The target is a DUF2442 domain-containing protein from Spirosoma, with this sequence: MTSLENNIVDKPATDPVDQLILERGLRIKQLFFSVEMDRMLILLTNGNVLNLRLSQYERLKNATSVQLLQYSLIGNGIAVSWDELDEDLSLKGFIKQAALTNAVRQLEVAV

The starting binder is a nanobody (VHH): EVQLVESGGGLVQAGGSLRLSCVASGIGARLILVAWYRQPPGNERDWVATIEGSNKNYADSVKGRFTVSRDNAKNTLYLQMNSLEPEDTATYYCWDDIRQIWGQGTLVTVSS

The predicted pose of the binder on its target:
């Protein structure tokens, strides 16, 4: 498959998160939830944990613990699906949300 | 190997409607974070709409006229285009942002 490719126009610029996922194989390993603490923890295959707020996700914020636990990992953890909640979210999206939250917090602390 | 194939393009009069489809095929072809782009003749490829799960975003030029949606059971992304204008004439491409792959495109021509 080399003669004619349908990417003749500019691709979106490759960012560091794409490299982590596509080149280094970073994936979601498991998710943990605390509805009471408004937390979703995402354990990654490199041992790191993303700490996110359930309230930031419209289809997750009012879900019960039972509903949240009924998730499926897609593509060995490139995404997660909650069929009952009709929601699919990507590892890429989780990383970017977590990085934005940390960047804002770090700027506030350094002042 | 995942492949994206767009369809539903064609010739339509201004004010008309058209529905584009992008079917993902291959092992593990679930669409998660996907978008529509378009390339007007002689111009660069422009972003049109993005969908991730229940979250949808649109370029200002198409808000209120275009609707992106998907059917997970069919691994299909849709673009419903209403109130078409001659400026909407372009080749429309499906983009899978997770896998970083393009479809081959489907041509939409809007005549006055």
């Amino acid at each position: 498959m080399t003669s004619l490719e349908n990417n003749i126009v500019d691709k979106p610029a490759t960012d560091p998160v794409d490299q982590l996922i596509l080149e280094r194989g970073l994936r979601i390993k498991q998710l943990f939830f605390s509805v009471e603490m408004d937390r979703m923890l995402i354990l990654l295959t490199n041992g790191n944990v993303l700490n996110l707020r359930l309230s930031q996700y419209e289809r997750l914020k009012n879900a019960t613990s039972v509903q949240l636990l009924q998730y499926s990992l897609i593509g060995n953890g490139i995404a997660v699906s909650w069929d009952e909640l009709d929601e699919d979210l990507s590892l890429k999206g989780f990383i970017k949300q977590a990085a934005l939250t940390n960047a804002v917090r770090q700027l506030e602390v350094a002042v | 190997e995942v492949q994206l194939v767009e369809s539903g393009g064609g010739l339509v009069q201004a004010g008309g409607s058209l529905r584009l489809s992008c079917v993902a095929s291959g092992i593990g072809a679930r669409l998660i974070l996907v978008a529509w782009y378009r390339q007007p003749p002689g111009n660069e490829r422009d972003w049109v709409a993005t969908i991730e799960g229940s979250n949808k975003n649109y370029a200002d030029s198409v808000k209120g006229r275009f609707t992106v949606s998907r059917d997970n059971a069919k691994n299909t992304l849709y673009l419903q285009m209403n109130s078409l204008e001659p400026e909407d004439t372009a080749t429309y491409y499906c983009w899978d942002d997770i896998r970083q792959i393009w479809g081959q495109g489907t041509l939409v021509t809007v005549s006055s």

Residues are numbered sequentially along each chain, not by an antibody scheme. All structures and outcomes here are computed, so every statement about binding is a prediction from a modeled interface, not a measurement.

The site centers on the target's strand from D86 to S90, flanked by hydrophobic I74, I78 and A79 and by helices bearing D18, L22 and K92. The nanobody's CDR1 loop pairs R30 with target D83 and D88, while CDR2 hydrogen-bonds to the strand through E52 and S54. In CDR3, D97 pairs with target K92 and Q100 rests on target L22. Each step makes substitutions in the current lead, the best nanobody so far, and is compared with it.

Step 1. What happens with I32V/R99K, which shortens a CDR1 side chain and exchanges one positive residue for another in CDR3?

Result: The predicted effect is positive, and this becomes the current lead. V32 keeps isoleucine's contacts with target A79, D88 and S90 and adds L89. R99 only grazes target I78, and K99 has no lasting partner. Valine may fit the strand better, but neither substitution can be credited alone.

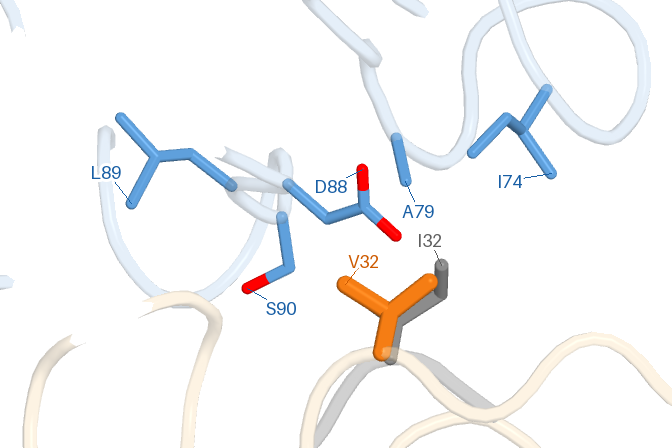
I32V near target A79, D88, L89 and S90, with the old side chain gray, the new one orange and target residues blue. In every panel, a dashed line is a polar contact in that particular model; the text goes by what most predictions agree on, which may be fewer bonds.

Step 2. How does R30N/V32L, removing a charge and adding bulk in CDR1, fare?

Result: It is predicted to impair binding. N30 lacks arginine's salt bridges to target D83 and D88, and L32 retains only target A79. The nanobody shifts, and its new CDR3 contacts apparently cannot compensate.

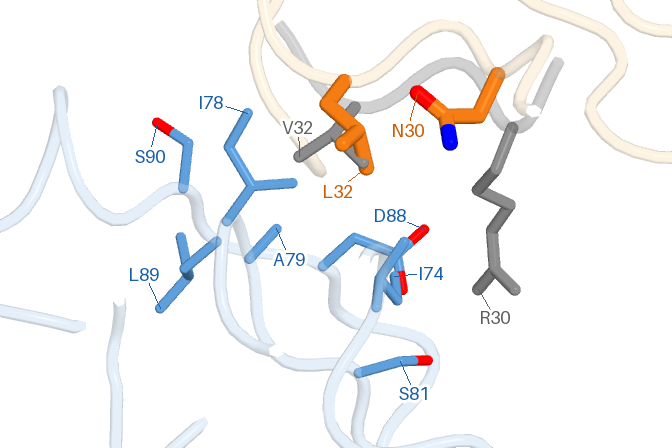
R30N/V32L with target I74, A79, S81, D88 and S90.

Step 3. What about N55S/Q100N, shortening polar side chains in CDR2 and CDR3?

Result: This variant is expected to be a weaker binder. Binder position 55 has little contact to lose. Q100, however, hydrogen-bonds to target D18 and lies against L22, whereas N100, in a shifted pose, merely brushes L22. Shorter reach is a plausible cause.

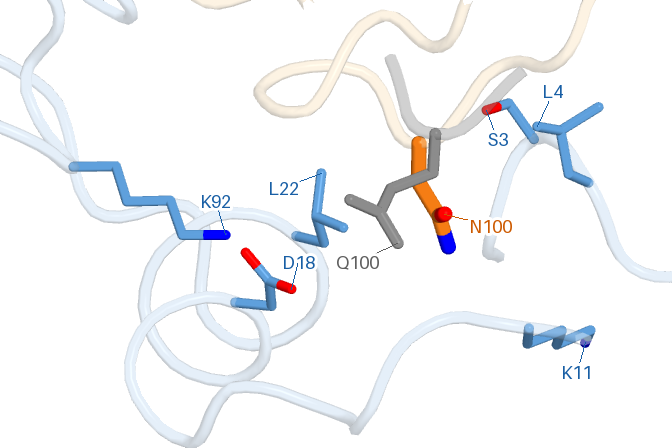
Q100N near target D18, L22 and K92.

Step 4. What follows from L33V/G53S, a smaller residue in CDR1 and a larger one in CDR2?

Result: The predicted effect is strongly negative. V33 loses leucine's packing against target K92. The backbone hydrogen bond between G53 and target D88 gives way to a bond from S53 to target E87, and the nanobody moves. Either loss could matter.

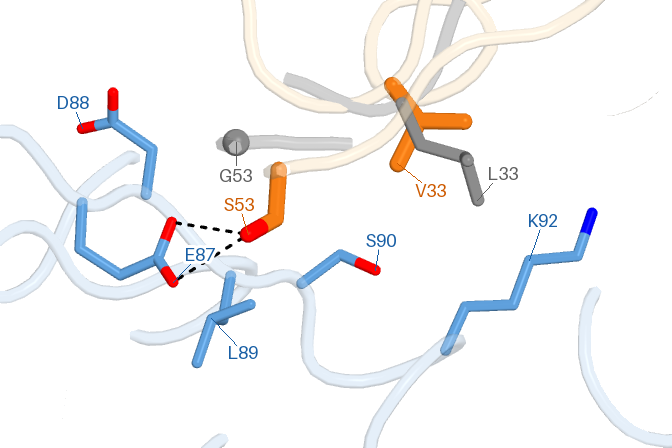
L33V/G53S beside target E87, D88, S90 and K92.

Step 5. How does an aromatic ring in CDR2, through S54Y, affect the design?

Result: It is predicted to bind more weakly. Tyrosine lies against target E58 and R59 and bonds to R59, but gives up both of serine's hydrogen bonds to target E87. Binder G53 and R70 also lose links to target D88, suggesting that the ring unsettles the fit along the strand.

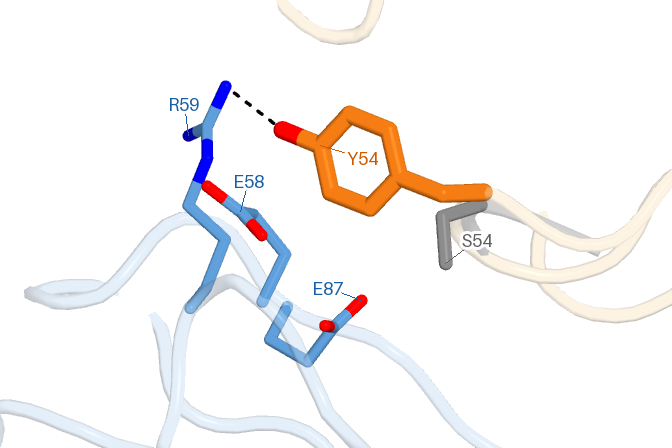
S54Y with target E58, R59 and E87, the old binder laid onto the new pose.

Step 6. In CDR1, R30K/L33N conserves a charge and makes a hydrophobic residue polar. What is the effect?

Result: The pair is predicted to impair binding greatly. K30 preserves the salt bridges to target D83 and D88, but N33 leaves target K92, and several CDR2 contacts disappear. Suspicion falls on losing leucine, which can nestle against the hydrocarbon stem of a lysine.

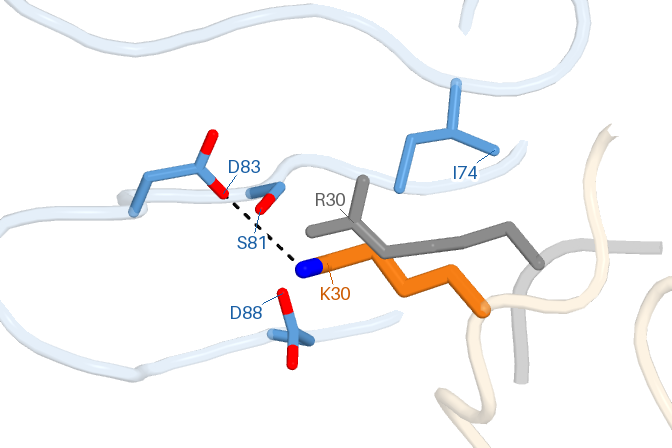
R30K among target I74, S81, D83 and D88.

Step 7. Do the hydrophobic exchanges V32I/I98L, in CDR1 and CDR3, make a difference?

Result: Predicted binding is about the same, so the current lead stays. I32 drops target L89 and L98 drops target I78, while both still meet target S90. Those two lost contacts may therefore be dispensable.

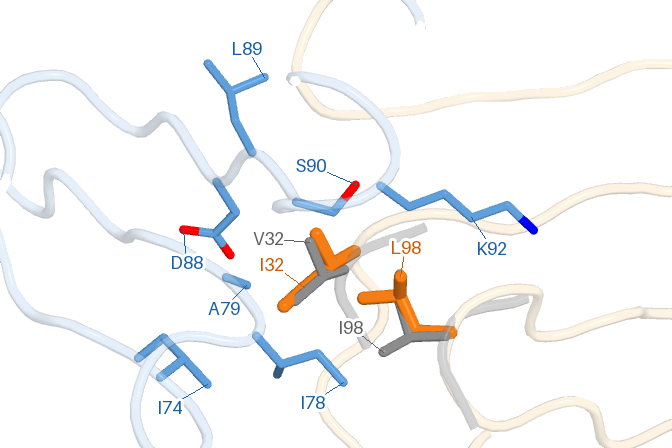
V32I/I98L with target I78, A79, L89 and S90.

Step 8. What does E52S, a short neutral residue for a CDR2 glutamate, do?

Result: The variant is expected to be a much weaker binder. E52 sits against target L89 and hydrogen-bonds to both the backbone and side chain of target S90. Serine maintains none of this, and the pose changes. Glutamate's reach and two accepting oxygens probably make it an anchor.

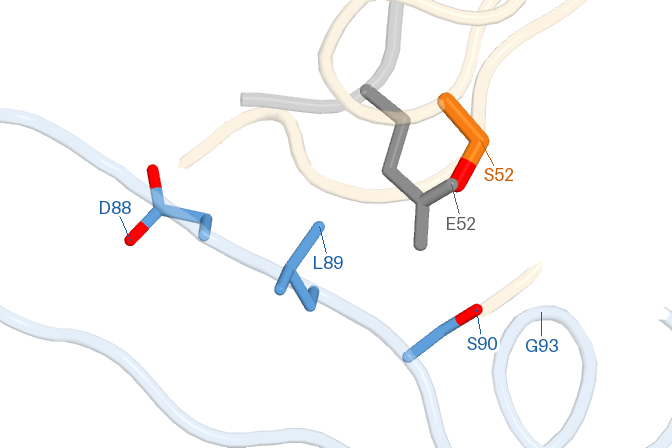
E52S beside target D88, L89, S90 and G93.

Step 9. How does CDR3 respond to I98V/Q100Y?

Result: The predicted effect is neutral, and the pair is not kept. V98 holds target I78 but releases S90. Y100, like glutamine, bonds to target D18 and covers L22, and it adds packing on D18. As the nanobody shifts, R30 and S54 each lose a hydrogen bond, so gains and losses may cancel.

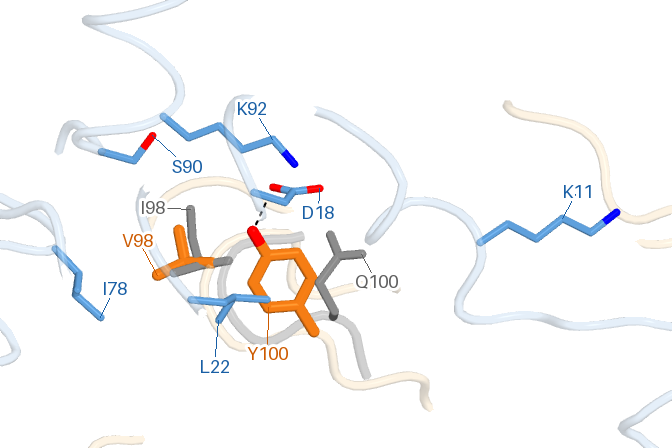
I98V/Q100Y near target D18, L22, I78 and S90.

Step 10. What comes of adding a hydroxyl to CDR1 with A29S?

Result: It is predicted to improve binding and is carried forward. Neither alanine nor serine holds a stable contact here. Elsewhere, the D97 backbone bonds to target K92 and Q100 settles against target D18, while R30 loses its salt bridge to target D83. The contacts offer no direct explanation.

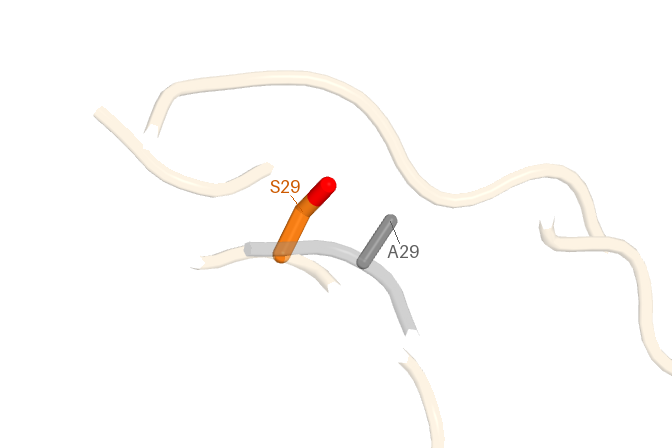
A29S, with no target residue close enough to draw.

Step 11. What if I98V/Q100K trims one CDR3 residue and gives another a positive charge?

Result: This design is predicted to bind more tightly and becomes the current lead. K100 replaces the hydrogen bond to target D18 with a salt bridge and still lies on L22. That may outweigh the nearby positive charge of target K92 and the loss of binder S54's bonds to target E87. V98 keeps only target I78, releasing S90 and K92, and its own effect is not isolated.

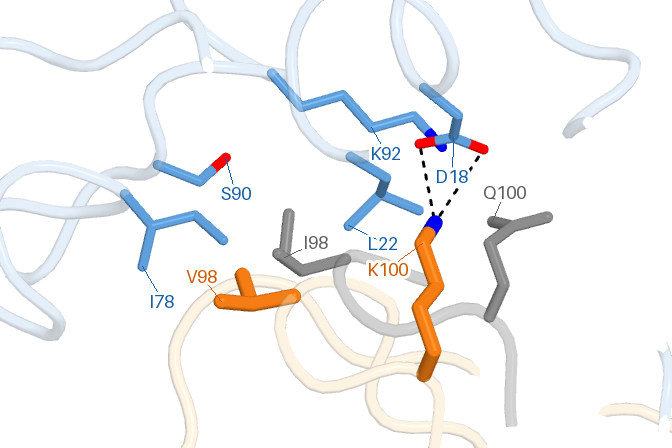
I98V/Q100K with target D18, L22, I78 and K92.

Step 12. What happens when K100N alone puts a neutral amide there?

Result: The predicted effect is strongly negative. N100 still touches target L22, but has only a hydrogen bond to target D18. Several CDR2 contacts return without making up the difference, which suggests that the salt bridge matters.

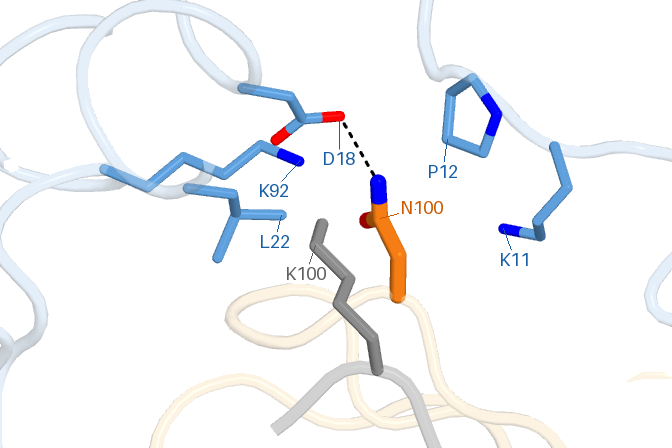
K100N near target D18, L22 and K92.

Step 13. How does V32Y/E52L, a ring in CDR1 and a nonpolar residue in CDR2, turn out?

Result: It is predicted to bind far more weakly. The model finds no reliable placement, so new contacts cannot be read. Leucine cannot supply glutamate's hydrogen bonds to target S90, and tyrosine may crowd the space valine fills.

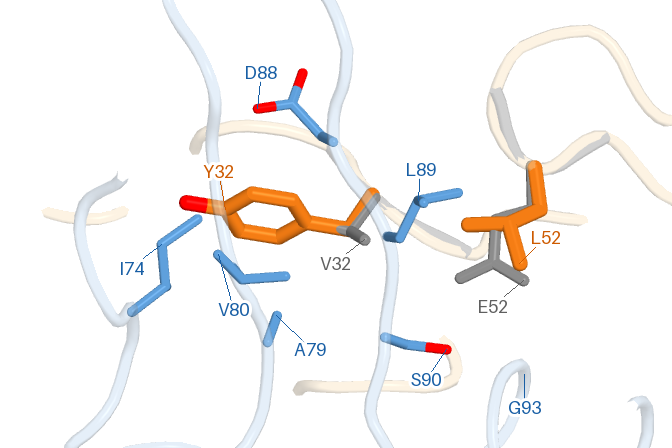
V32Y/E52L laid onto the earlier design's pose, near target A79, D88, L89 and S90.

Step 14. What about L33A/K100R, which shrinks a CDR1 residue and conserves the CDR3 charge?

Result: A much weaker binder is expected. R100 reproduces lysine's contacts, including the salt bridge to target D18, whereas A33 loses target K92 and only skims S90. Removing leucine is the likelier cause, though arginine is not tested alone.

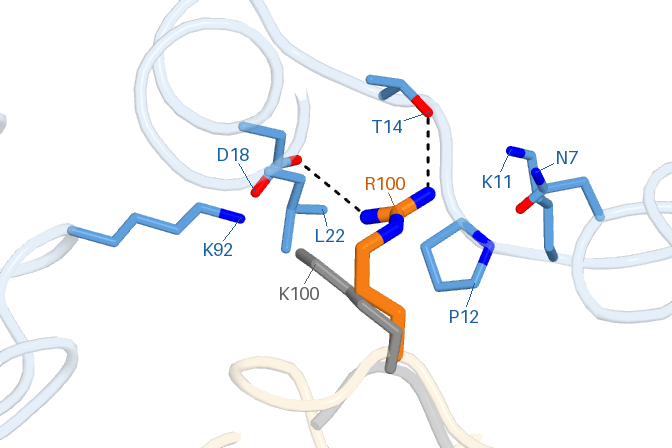
K100R beside target D18, L22 and K92.

Step 15. What do S54H in CDR2 and D97I in CDR3 do together?

Result: S54H/D97I is predicted to impair binding severely, and the pose is uncertain. In the current lead S54 hardly meets the target, while D97 forms a salt bridge with target K92. Isoleucine cannot replace that pairing, though histidine's bulk may also contribute.

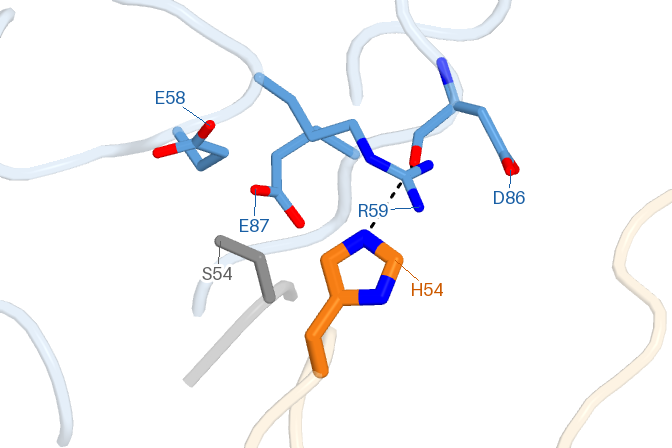
S54H near target E58, R59, D86 and E87.

Step 16. How does V32I/K100N, combining two substitutions seen earlier, compare?

Result: Predicted binding is far weaker. In a shifted pose, I32 keeps all of valine's contacts and adds target I74, but N100 again lacks the salt bridge to target D18. Extra packing seems not to replace the charge.

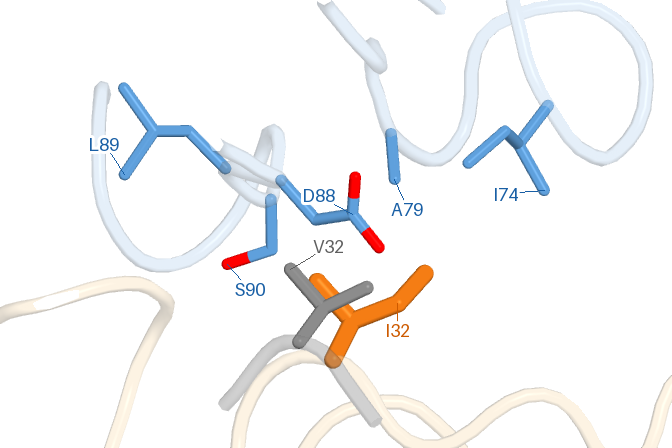
V32I with target I74, A79, D88, L89 and S90.

Step 17. What if R30N/E52L removes one charge of each sign?

Result: The predicted effect is strongly negative, and no dependable pose emerges. R30's salt bridges and E52's hydrogen bonds are presumably both lost, in keeping with steps 2 and 8.

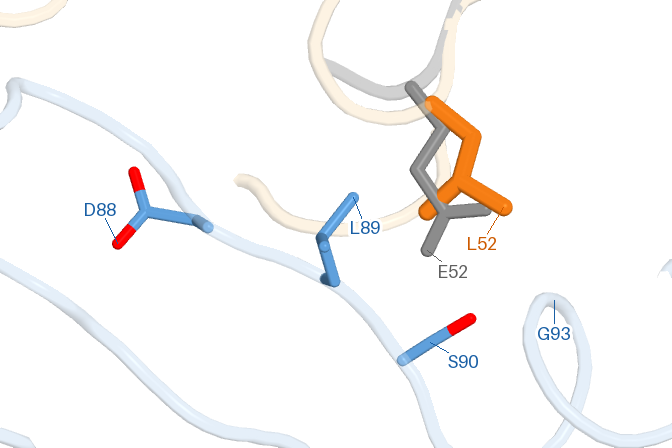
E52L laid onto the earlier design's pose, beside target D88, L89 and S90.

Step 18. How does a more polar CDR1, with V32N/L33T, behave?

Result: It is expected to be a far weaker binder, with a placement too doubtful to interpret. V32 packs along the target strand and L33 against target K92, and small polar side chains probably serve poorly in those roles.

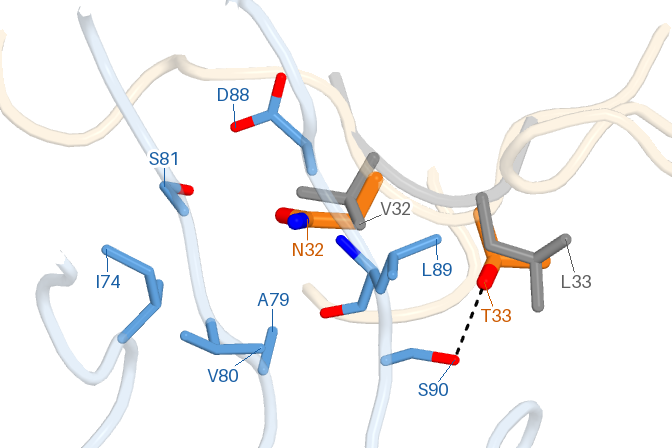
V32N/L33T near target A79, D88, L89 and S90.

Step 19. What is the effect of E52D/K100G, which shortens an acid in CDR2 and removes a side chain in CDR3?

Result: The pair is predicted to impair binding greatly. The nanobody shifts, and D52 keeps both hydrogen bonds to target S90 but loses L89. G100 gives up target D18 and L22. Losing lysine could account for the outcome, leaving aspartate's own effect unknown.

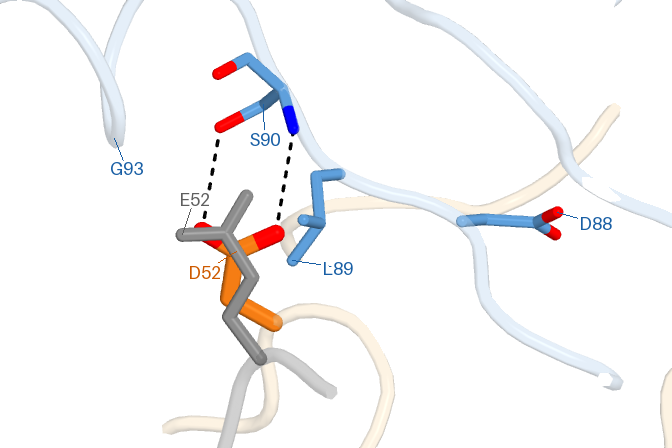
E52D beside target D88, L89, S90 and G93.

The best design is the one from step 11, carrying A29S/I32V/I98V/R99K/Q100K. It is predicted to bind far more tightly than the start, with a confidently modeled interface. Its sequence is: EVQLVESGGGLVQAGGSLRLSCVASGIGSRLVLVAWYRQPPGNERDWVATIEGSNKNYADSVKGRFTVSRDNAKNTLYLQMNSLEPEDTATYYCWDDVKKIWGQGTLVTVSS

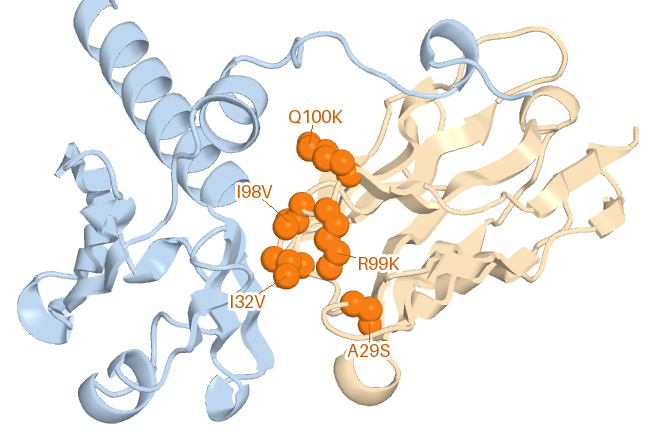
The final complex, with the target pale blue, the binder pale orange and side chains that differ from the start as orange spheres.

For this target, the predictions favor matched charges around a compact hydrophobic center. Binder position 52 prefers glutamate, which bonds to target S90 and packs against L89. Position 100 prefers a long positive side chain, here lysine, that reaches target D18 while lying on L22. A positive residue at 30 faces target D83 and D88, aspartate at 97 pairs with target K92, and framework R70 and N72 engage target D88 and D86.

Among these, the favored pattern is valine or perhaps isoleucine at binder position 32, leucine at 33 and a modest aliphatic residue at 98. Serine at 29 helps for reasons that remain unclear. The predictions argue against serine at 52, tyrosine at 54 and short neutral residues at 100. On the less direct evidence of paired substitutions, they also discourage removing the charge at 30 or 97, making 52 nonpolar, shrinking L33 or making it polar, and placing a bulky or polar residue at 32.